User: The target is a coil-containing protein from Phytophthora.

Target sequence: MTEKLQAIRSKNAKLMETNLSLLLEIRETDTDIDEARRKLLTQCKLLENHGIPVPQHFLELLAESQQIIQGPNEP

Starting minibinder: MKKLSKKEIKEIQDELDEVIKTNDRKIKQIKKEAIEILAKQIILAKKNSEDPDEKLEKYRKEIKKLLKEINKLLAKDIEFVEKVIIKLKKHN

In silico complex, binder last:
Amino acid sequence: MTEKLQAIRSKNAKLMETNLSLLLEIRETDTDIDEARRKLLTQCKLLENHGIPVPQHFLELLAESQQIIQGPNEP
Amino acid sequence: MKKLSKKEIKEIQDELDEVIKTNDRKIKQIKKEAIEILAKQIILAKKNSEDPDEKLEKYRKEIKKLLKEINKLLAKDIEFVEKVIIKLKKHN
Repeated sequence: MTEKLQAIRSKNAKLMETNLSLLLEIRETDTDIDEARRKLLTQCKLLENHGIPVPQHFLELLAESQQIIQGPNEP
Repeated sequence: MKKLSKKEIKEIQDELDEVIKTNDRKIKQIKKEAIEILAKQIILAKKNSEDPDEKLEKYRKEIKKLLKEINKLLAKDIEFVEKVIIKLKKHN
């Protein structure tokens, strides 16, 4: 009885740890997205130097990202 | 080579905007799908008294595959802009 309960508790702990790890990996992609967007902005500014304006949808994406990031740290 | 015409600039800007918009839509969809699969995994882990390891491993692999797809889409945006920059430098 006690051995079966300990096995069930150990399996549940491993499943919870796995679920938390996957959730953290999903949220870590937000960091990857932000890094890629900053890189893309730098490249788009090079295009701007060649007379191609930064696309409006991209500027809107950046504004959304800044709102989310700054909200927790700003009033 | 001459300066880019207003038409050529607009065509490049429209294509760039469409690429970014399409990939952003795909990234948002992929994140939503990954979260939905994680929710299924949590529910399955709670319901099943039998060993669900094979099905849970399948969900885990699918989530990781989706996250790798996001990184590929991010790289495609940058690669597209780099190709445009190279083309513009060739004309200069």

Advisor: All structures and binding effects here are computed, not measured.

User: How does editing the binder from I to K at position 9 and D to S at position 17 change binding?

Advisor: It boosts predicted binding, so this mutant becomes the best design so far. Both positions lie in the binder's first helix. K9 rests on the target's loop residues G51 and I52, as isoleucine does. S17 stays against target P55 but lacks the aspartate's hydrogen bond to the H57 backbone. Meanwhile, binder Q13 gains contact with target I52 and a hydrogen bond to the P53 backbone. A closer fit along this loop may explain the gain, though neither edit can be credited alone.

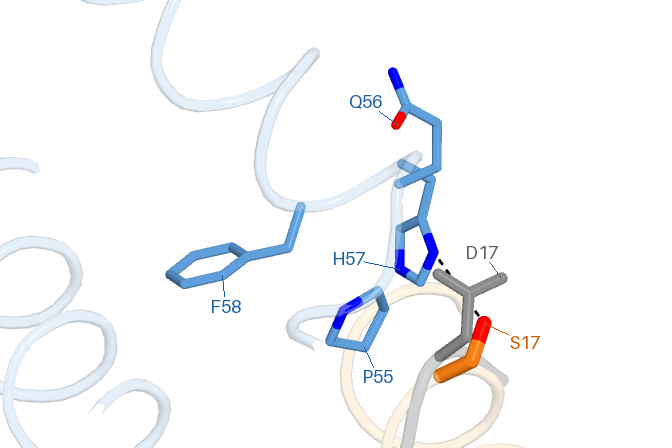
D to S at position 17, with the old side chain gray, the new one orange and target P55, Q56, H57 and F58 blue. Each close-up shows one of several predicted models, with close polar atoms joined by dashes; the discussion ignores those that don't recur across predictions.

User: Is a mutant with L to N at position 4 and A to L at position 34 worse than the best design so far?

Advisor: No, it is predicted to be equivalent, and the edits are not kept. Binder L4, in a loop, only grazes target I52, and asparagine makes no lasting contact. In the first helix, L34 meets target I26 just as alanine does, so the extra bulk finds no new partner.

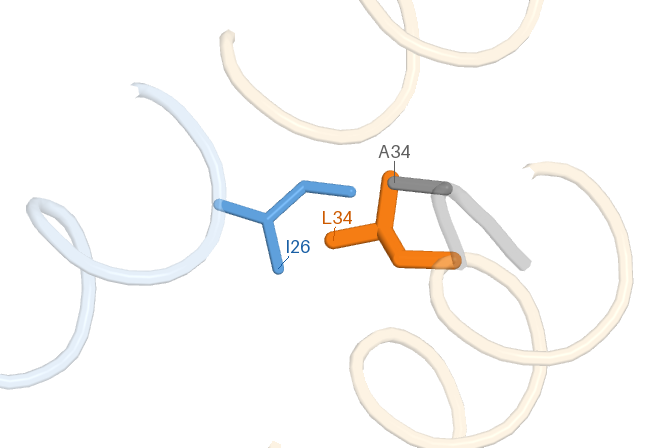
A to L at position 34, beside target I26.

User: Is binding preserved, improved or reduced after A to G at position 45 and N to L at position 71?

Advisor: Preserved, in the prediction, so neither edit carries forward. Glycine gives up most of alanine's contact with target L15. In the binder's second helix, L71 lies against target D32, which asparagine hardly reaches, but a hydrocarbon side chain cannot pair with that charge.

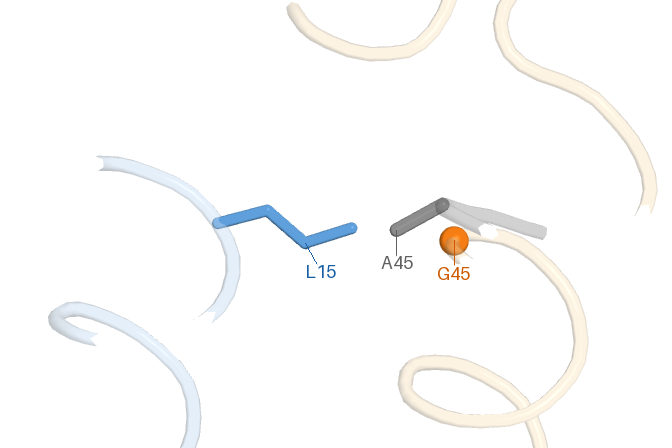
A to G at position 45, beside target L15.

User: Do L to F at position 38 and I to Q at position 42 make a better binder?

Advisor: No, the two designs are predicted to be on par, and the earlier one stays. In the first helix, F38 keeps leucine's contacts with target N19, L22 and L23 and adds I26, while Q42 largely withdraws from N19. The changes may offset each other, or both may matter little.

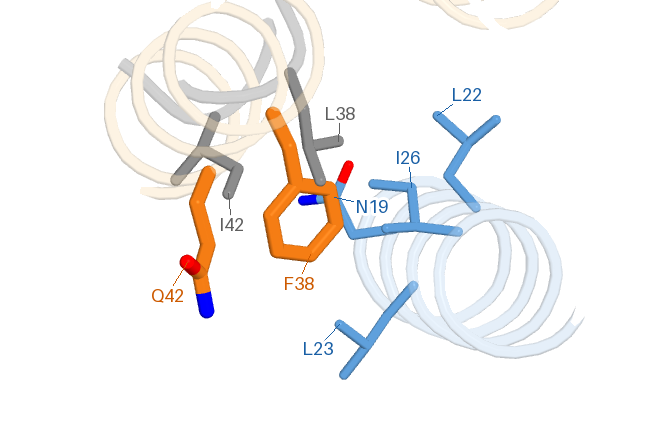
L to F at position 38 and I to Q at position 42, with target N19, L22, L23 and I26.

User: Are D to I at position 24 and A to N at position 45 expected to increase affinity?

Advisor: No, a large decrease is expected, and the edits are dropped. Binder D24 forms a salt bridge with target R37 and touches L61, while binder A45 sits against target L15. The mutant cannot be placed reliably on the target, so its contacts are unknown. Isoleucine cannot replace the charge pairing, a plausible cause, but asparagine might also crowd L15.

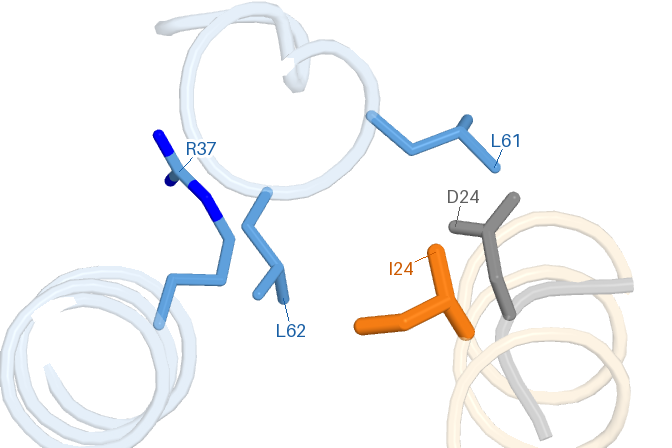
D to I at position 24, with target R37, L61 and L62.

User: Tell me whether L to Y at position 74, D to H at position 77 and I to A at position 78 affect binding.

Advisor: They seem to: predicted binding weakens greatly, and none is kept. All three are in the second helix. Y74 keeps target I33 but trades A36 for L62, and H77 adds target F58 to its L40 contact. A78 loses isoleucine's hold on target A36 and K39, only brushing L40 and Q43. The binder shifts, and its K9 leaves the target loop. Adding two rings while removing a large aliphatic side chain probably spoils the fit between the helices.

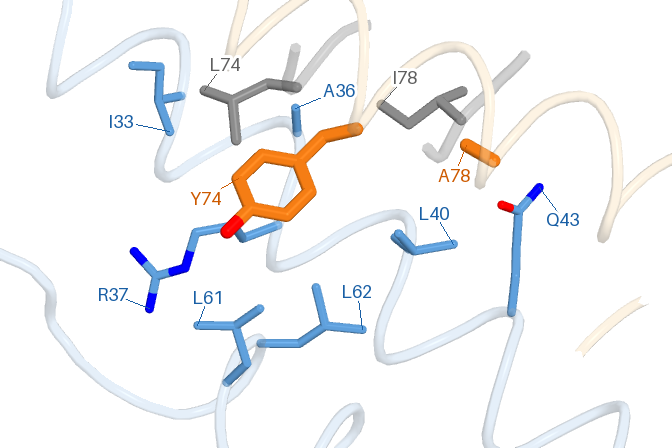
L to Y at position 74 and I to A at position 78, with target residues including I33, A36, L40, Q43 and L62.

User: Briefly, what does Q to R at position 41 do to binding?

Advisor: It boosts predicted binding, and this mutant is now the best design so far. Both side chains hydrogen bond from the first helix to target N19. Arginine is longer and positively charged, which may suit this spot, but the retained bond does not itself explain the gain.

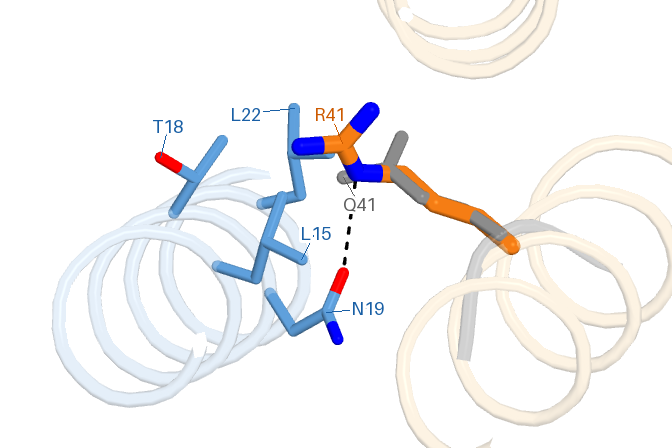
Q to R at position 41, with target L15, T18, N19 and L22.

User: Does L to I at position 67 make the binder worse?

Advisor: No, it is computed to be equivalent, so leucine stays. From the second helix, isoleucine keeps the contacts with target E25 and I26 and adds T29. Either aliphatic shape seems to fit.

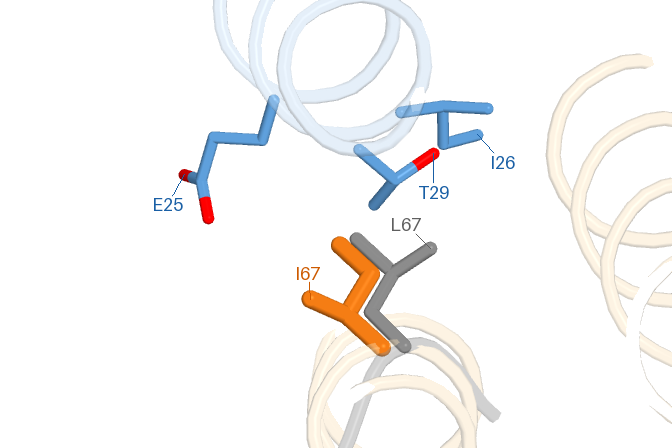
L to I at position 67, with target E25, I26 and T29.

User: Is binding preserved, improved or reduced with L to Y at position 4, S to A at position 17 and L to F at position 67?

Advisor: Reduced, according to the prediction, so these are set aside. Y4 has no stable target contact, and A17 touches target P55 as serine does. F67 adds target T29 to E25 and I26, but neighboring binder I63 loses I26. The ring may disturb packing there, though the other edits could contribute.

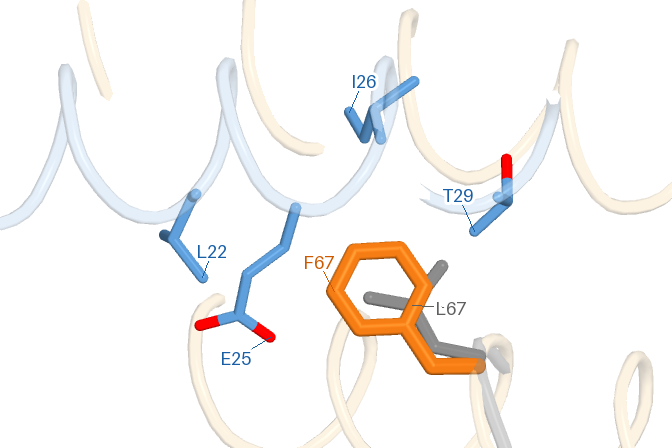
L to F at position 67, with target L22, E25, I26 and T29.

User: Is the version with I to T at position 35 a better binder?

Advisor: No, the predictions put them on par, and isoleucine is retained. The smaller, more polar threonine nearly loses contact with target I26. Other binder residues surround I26, which may make this first-helix contact dispensable.

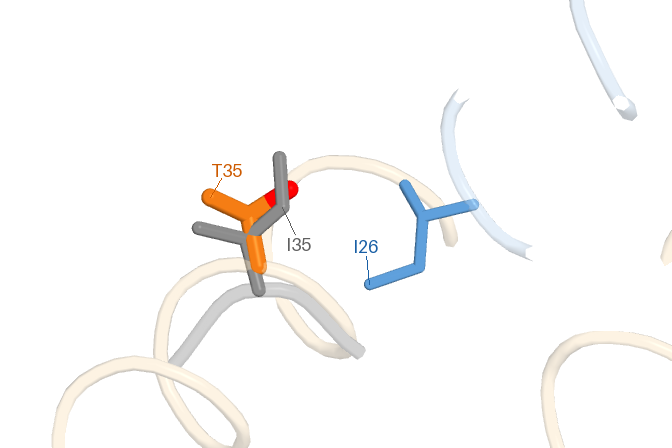
I to T at position 35, beside target I26.

User: Should affinity rise with L to M at position 16, I to V at position 63 and L to F at position 74?

Advisor: No, a large drop is expected, and all three are discarded. M16 keeps target P55 and reaches L47, while V63 keeps target L22 and I26. F74 holds target I33 and A36 but loses D32. Both mutants with a ring at position 74 fare much worse, suggesting limited room, although neither isolates that edit.

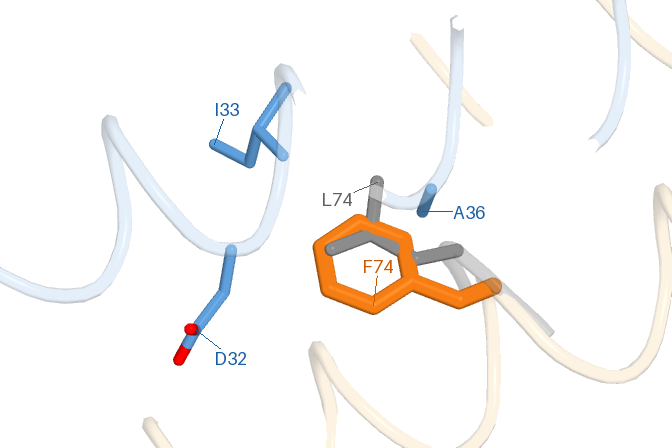
L to F at position 74, with target D32, I33 and A36.

User: Do L to I at position 16, A to S at position 45 and N to R at position 71 affect binding?

Advisor: They seem to: predicted binding improves, making this the best design so far. I16 keeps leucine's contact with target P55. S45 still fits against target L15, and its hydroxyl can account for a new hydrogen bond to N19. R71 forms a salt bridge with target D32, which asparagine scarcely touches. These polar partnerships plausibly drive the gain, but their shares cannot be separated.

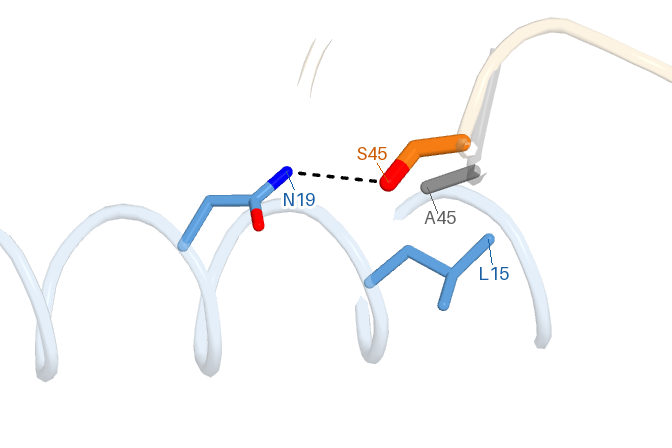
A to S at position 45, with target L15 and N19.

User: How do Q to H at position 13 and L to M at position 56 change binding?

Advisor: They leave predicted binding as is, and are not adopted. H13 still lies on target P53 and P55 without glutamine's hydrogen bond to the P53 backbone, so that bond looks optional. In the second helix, M56 covers target L15 much as leucine does.

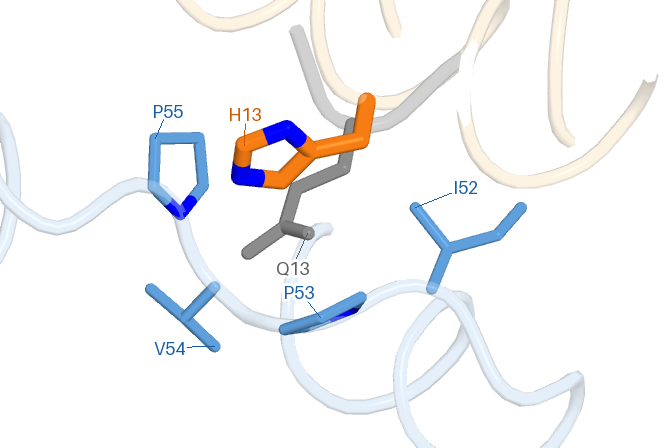
Q to H at position 13, with target I52, P53, V54 and P55.

User: Is the mutant with D to E at position 51 worse?

Advisor: No, it is modelled as equivalent, so aspartate remains. Binder D51, in the second helix, has no consistent target partner, and the longer glutamate only skims target K11.

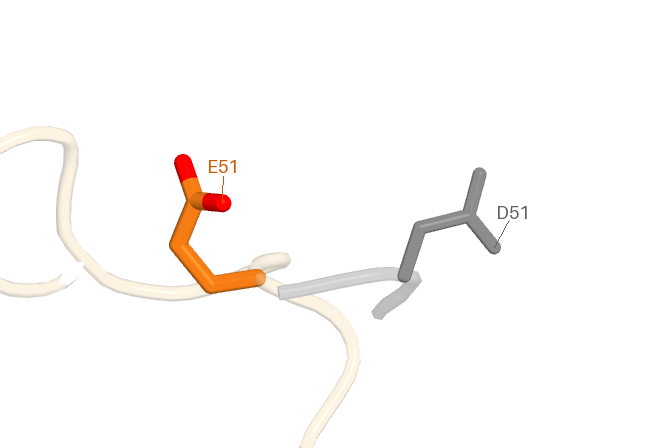
D to E at position 51, with the old binder laid onto the new pose and no target residue close enough to draw.

User: Do I to L at position 20 and R to K at position 60 preserve, improve or reduce binding?

Advisor: They preserve it in the prediction, and are not carried forward. Binder L20 meets the same hydrophobic target residues as isoleucine, L40 and F58. K60, like arginine, lies against target L22. Both edits conserve chemistry and partners.

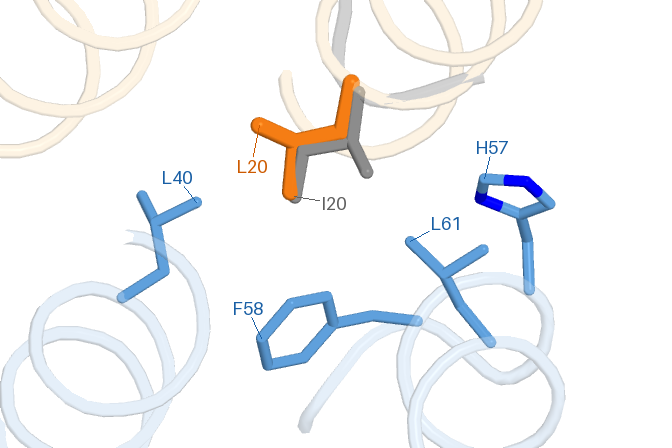
I to L at position 20, with target L40, H57, F58 and L61.

User: Does D to E at position 53 give a better binder?

Advisor: No, they are predicted to be level, so aspartate is kept. Binder D53, in the second helix, forms a salt bridge with target K11 that glutamate does not maintain. This pairing at the interface's edge apparently contributes little.

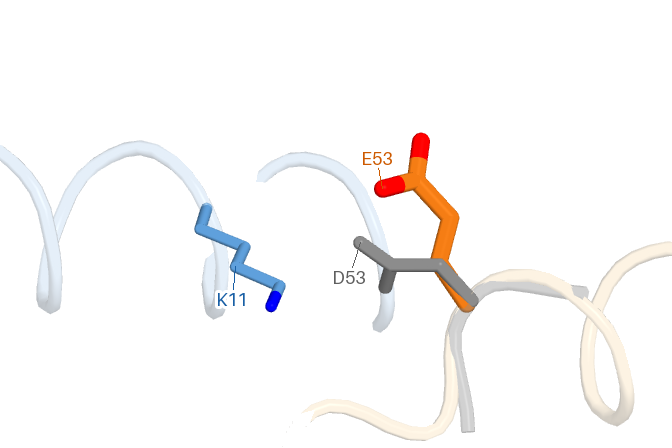
D to E at position 53, beside target K11.

User: Are Y to I at position 59 and E to G at position 82 expected to raise affinity?

Advisor: No change is expected, and neither is kept. Both sit in the second helix. Position 59 has no regular target contact with either residue, and position 82 only brushes target Q43 either way, so there is little to lose.

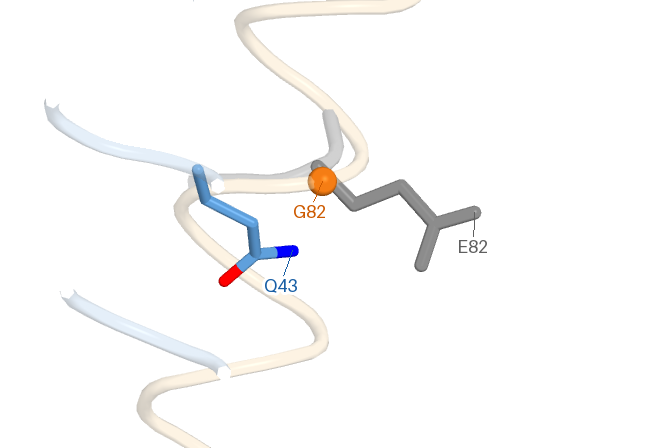
E to G at position 82, beside target Q43.

User: Tell me whether R to A at position 60 and L to Y at position 67 affect binding.

Advisor: They seem to: computed binding weakens, and the edits are dropped. A60 still touches target L22. Y67 keeps target I26 and T29 but loses E25. Binder A34 and I63 also lose I26, and binder K64 loses its salt bridge to E25. This echoes the phenylalanine mutant, suggesting that a ring here displaces its neighbors, though shortening R60 may matter too.

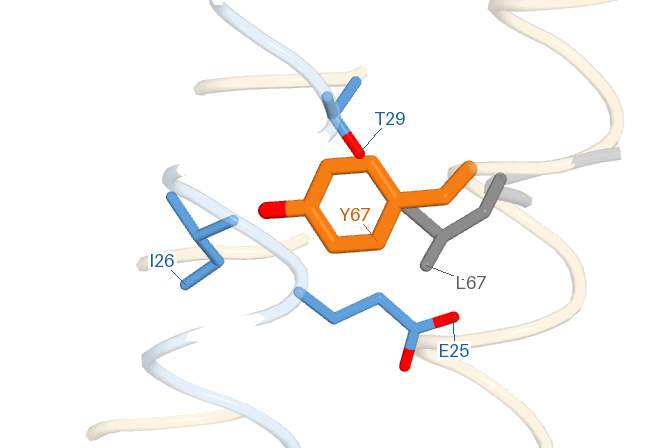
L to Y at position 67, with target E25, I26 and T29.

User: What do K to R at position 64 and I to D at position 70 do to binding?

Advisor: They erode predicted binding, so neither is adopted. R64 preserves the salt bridge with target E25, and position 70 only grazes target T29 before and after. Those contacts do not explain the loss. Aspartate may be unwelcome near this acidic stretch of the target, or may destabilize the binder's second helix.

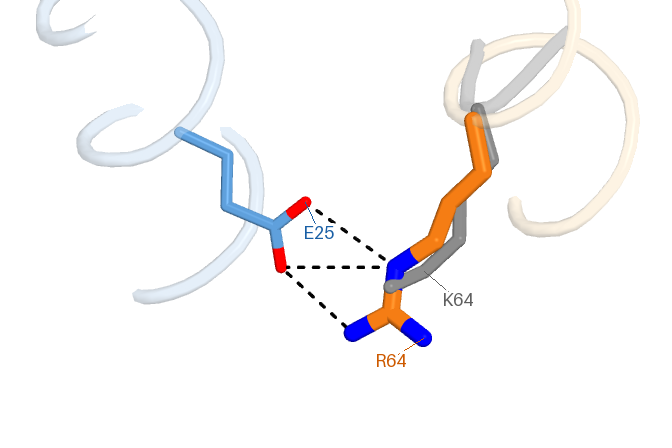
K to R at position 64, beside target E25.

User: Which design is best overall, and what does this target want?

Advisor: The best combines I to K at position 9, L to I at position 16, D to S at position 17, Q to R at position 41, A to S at position 45 and N to R at position 71. It is predicted to bind far better than the start, with a confidently modelled interface.

Final sequence: MKKLSKKEKKEIQDEISEVIKTNDRKIKQIKKEAIEILAKRIILSKKNSEDPDEKLEKYRKEIKKLLKEIRKLLAKDIEFVEKVIIKLKKHN

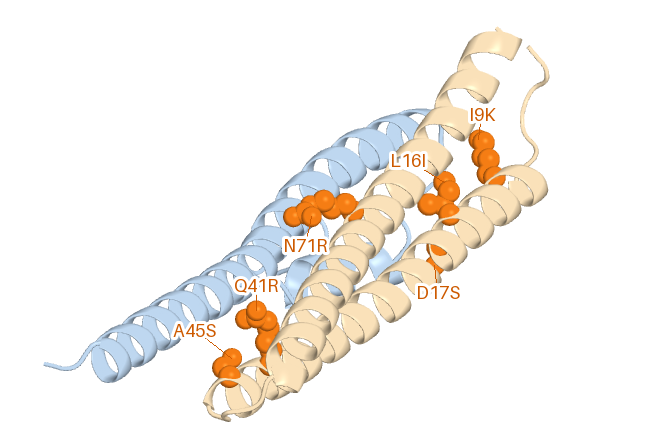
The final complex, with the target pale blue, the binder pale orange and side chains that differ from the start as orange spheres.

The predictions favor two binder helices lining the target with mostly aliphatic side chains. Binder L38, I63 and L67 gather around target L22 and I26, L74 and I78 cover the stretch from I33 to K39, and I20, V81 and I85 cover F58, L40 and L47. Binder K9, Q13, I16 and S17 follow the target loop from G51 to P55.

Around that core, they favor matched polar partners: binder R41 and a small S45 at target N19, acidic D24 opposite target R37, and basic residues at 64 and 71 opposite target E25 and D32. Binder positions 35, 51, 53, 59 and 82 tolerate the edits tried.

They disfavor rings at binder positions 67 and 74, removing the charge at 24, and aspartate at 70, though each warning rests on mutants with several edits.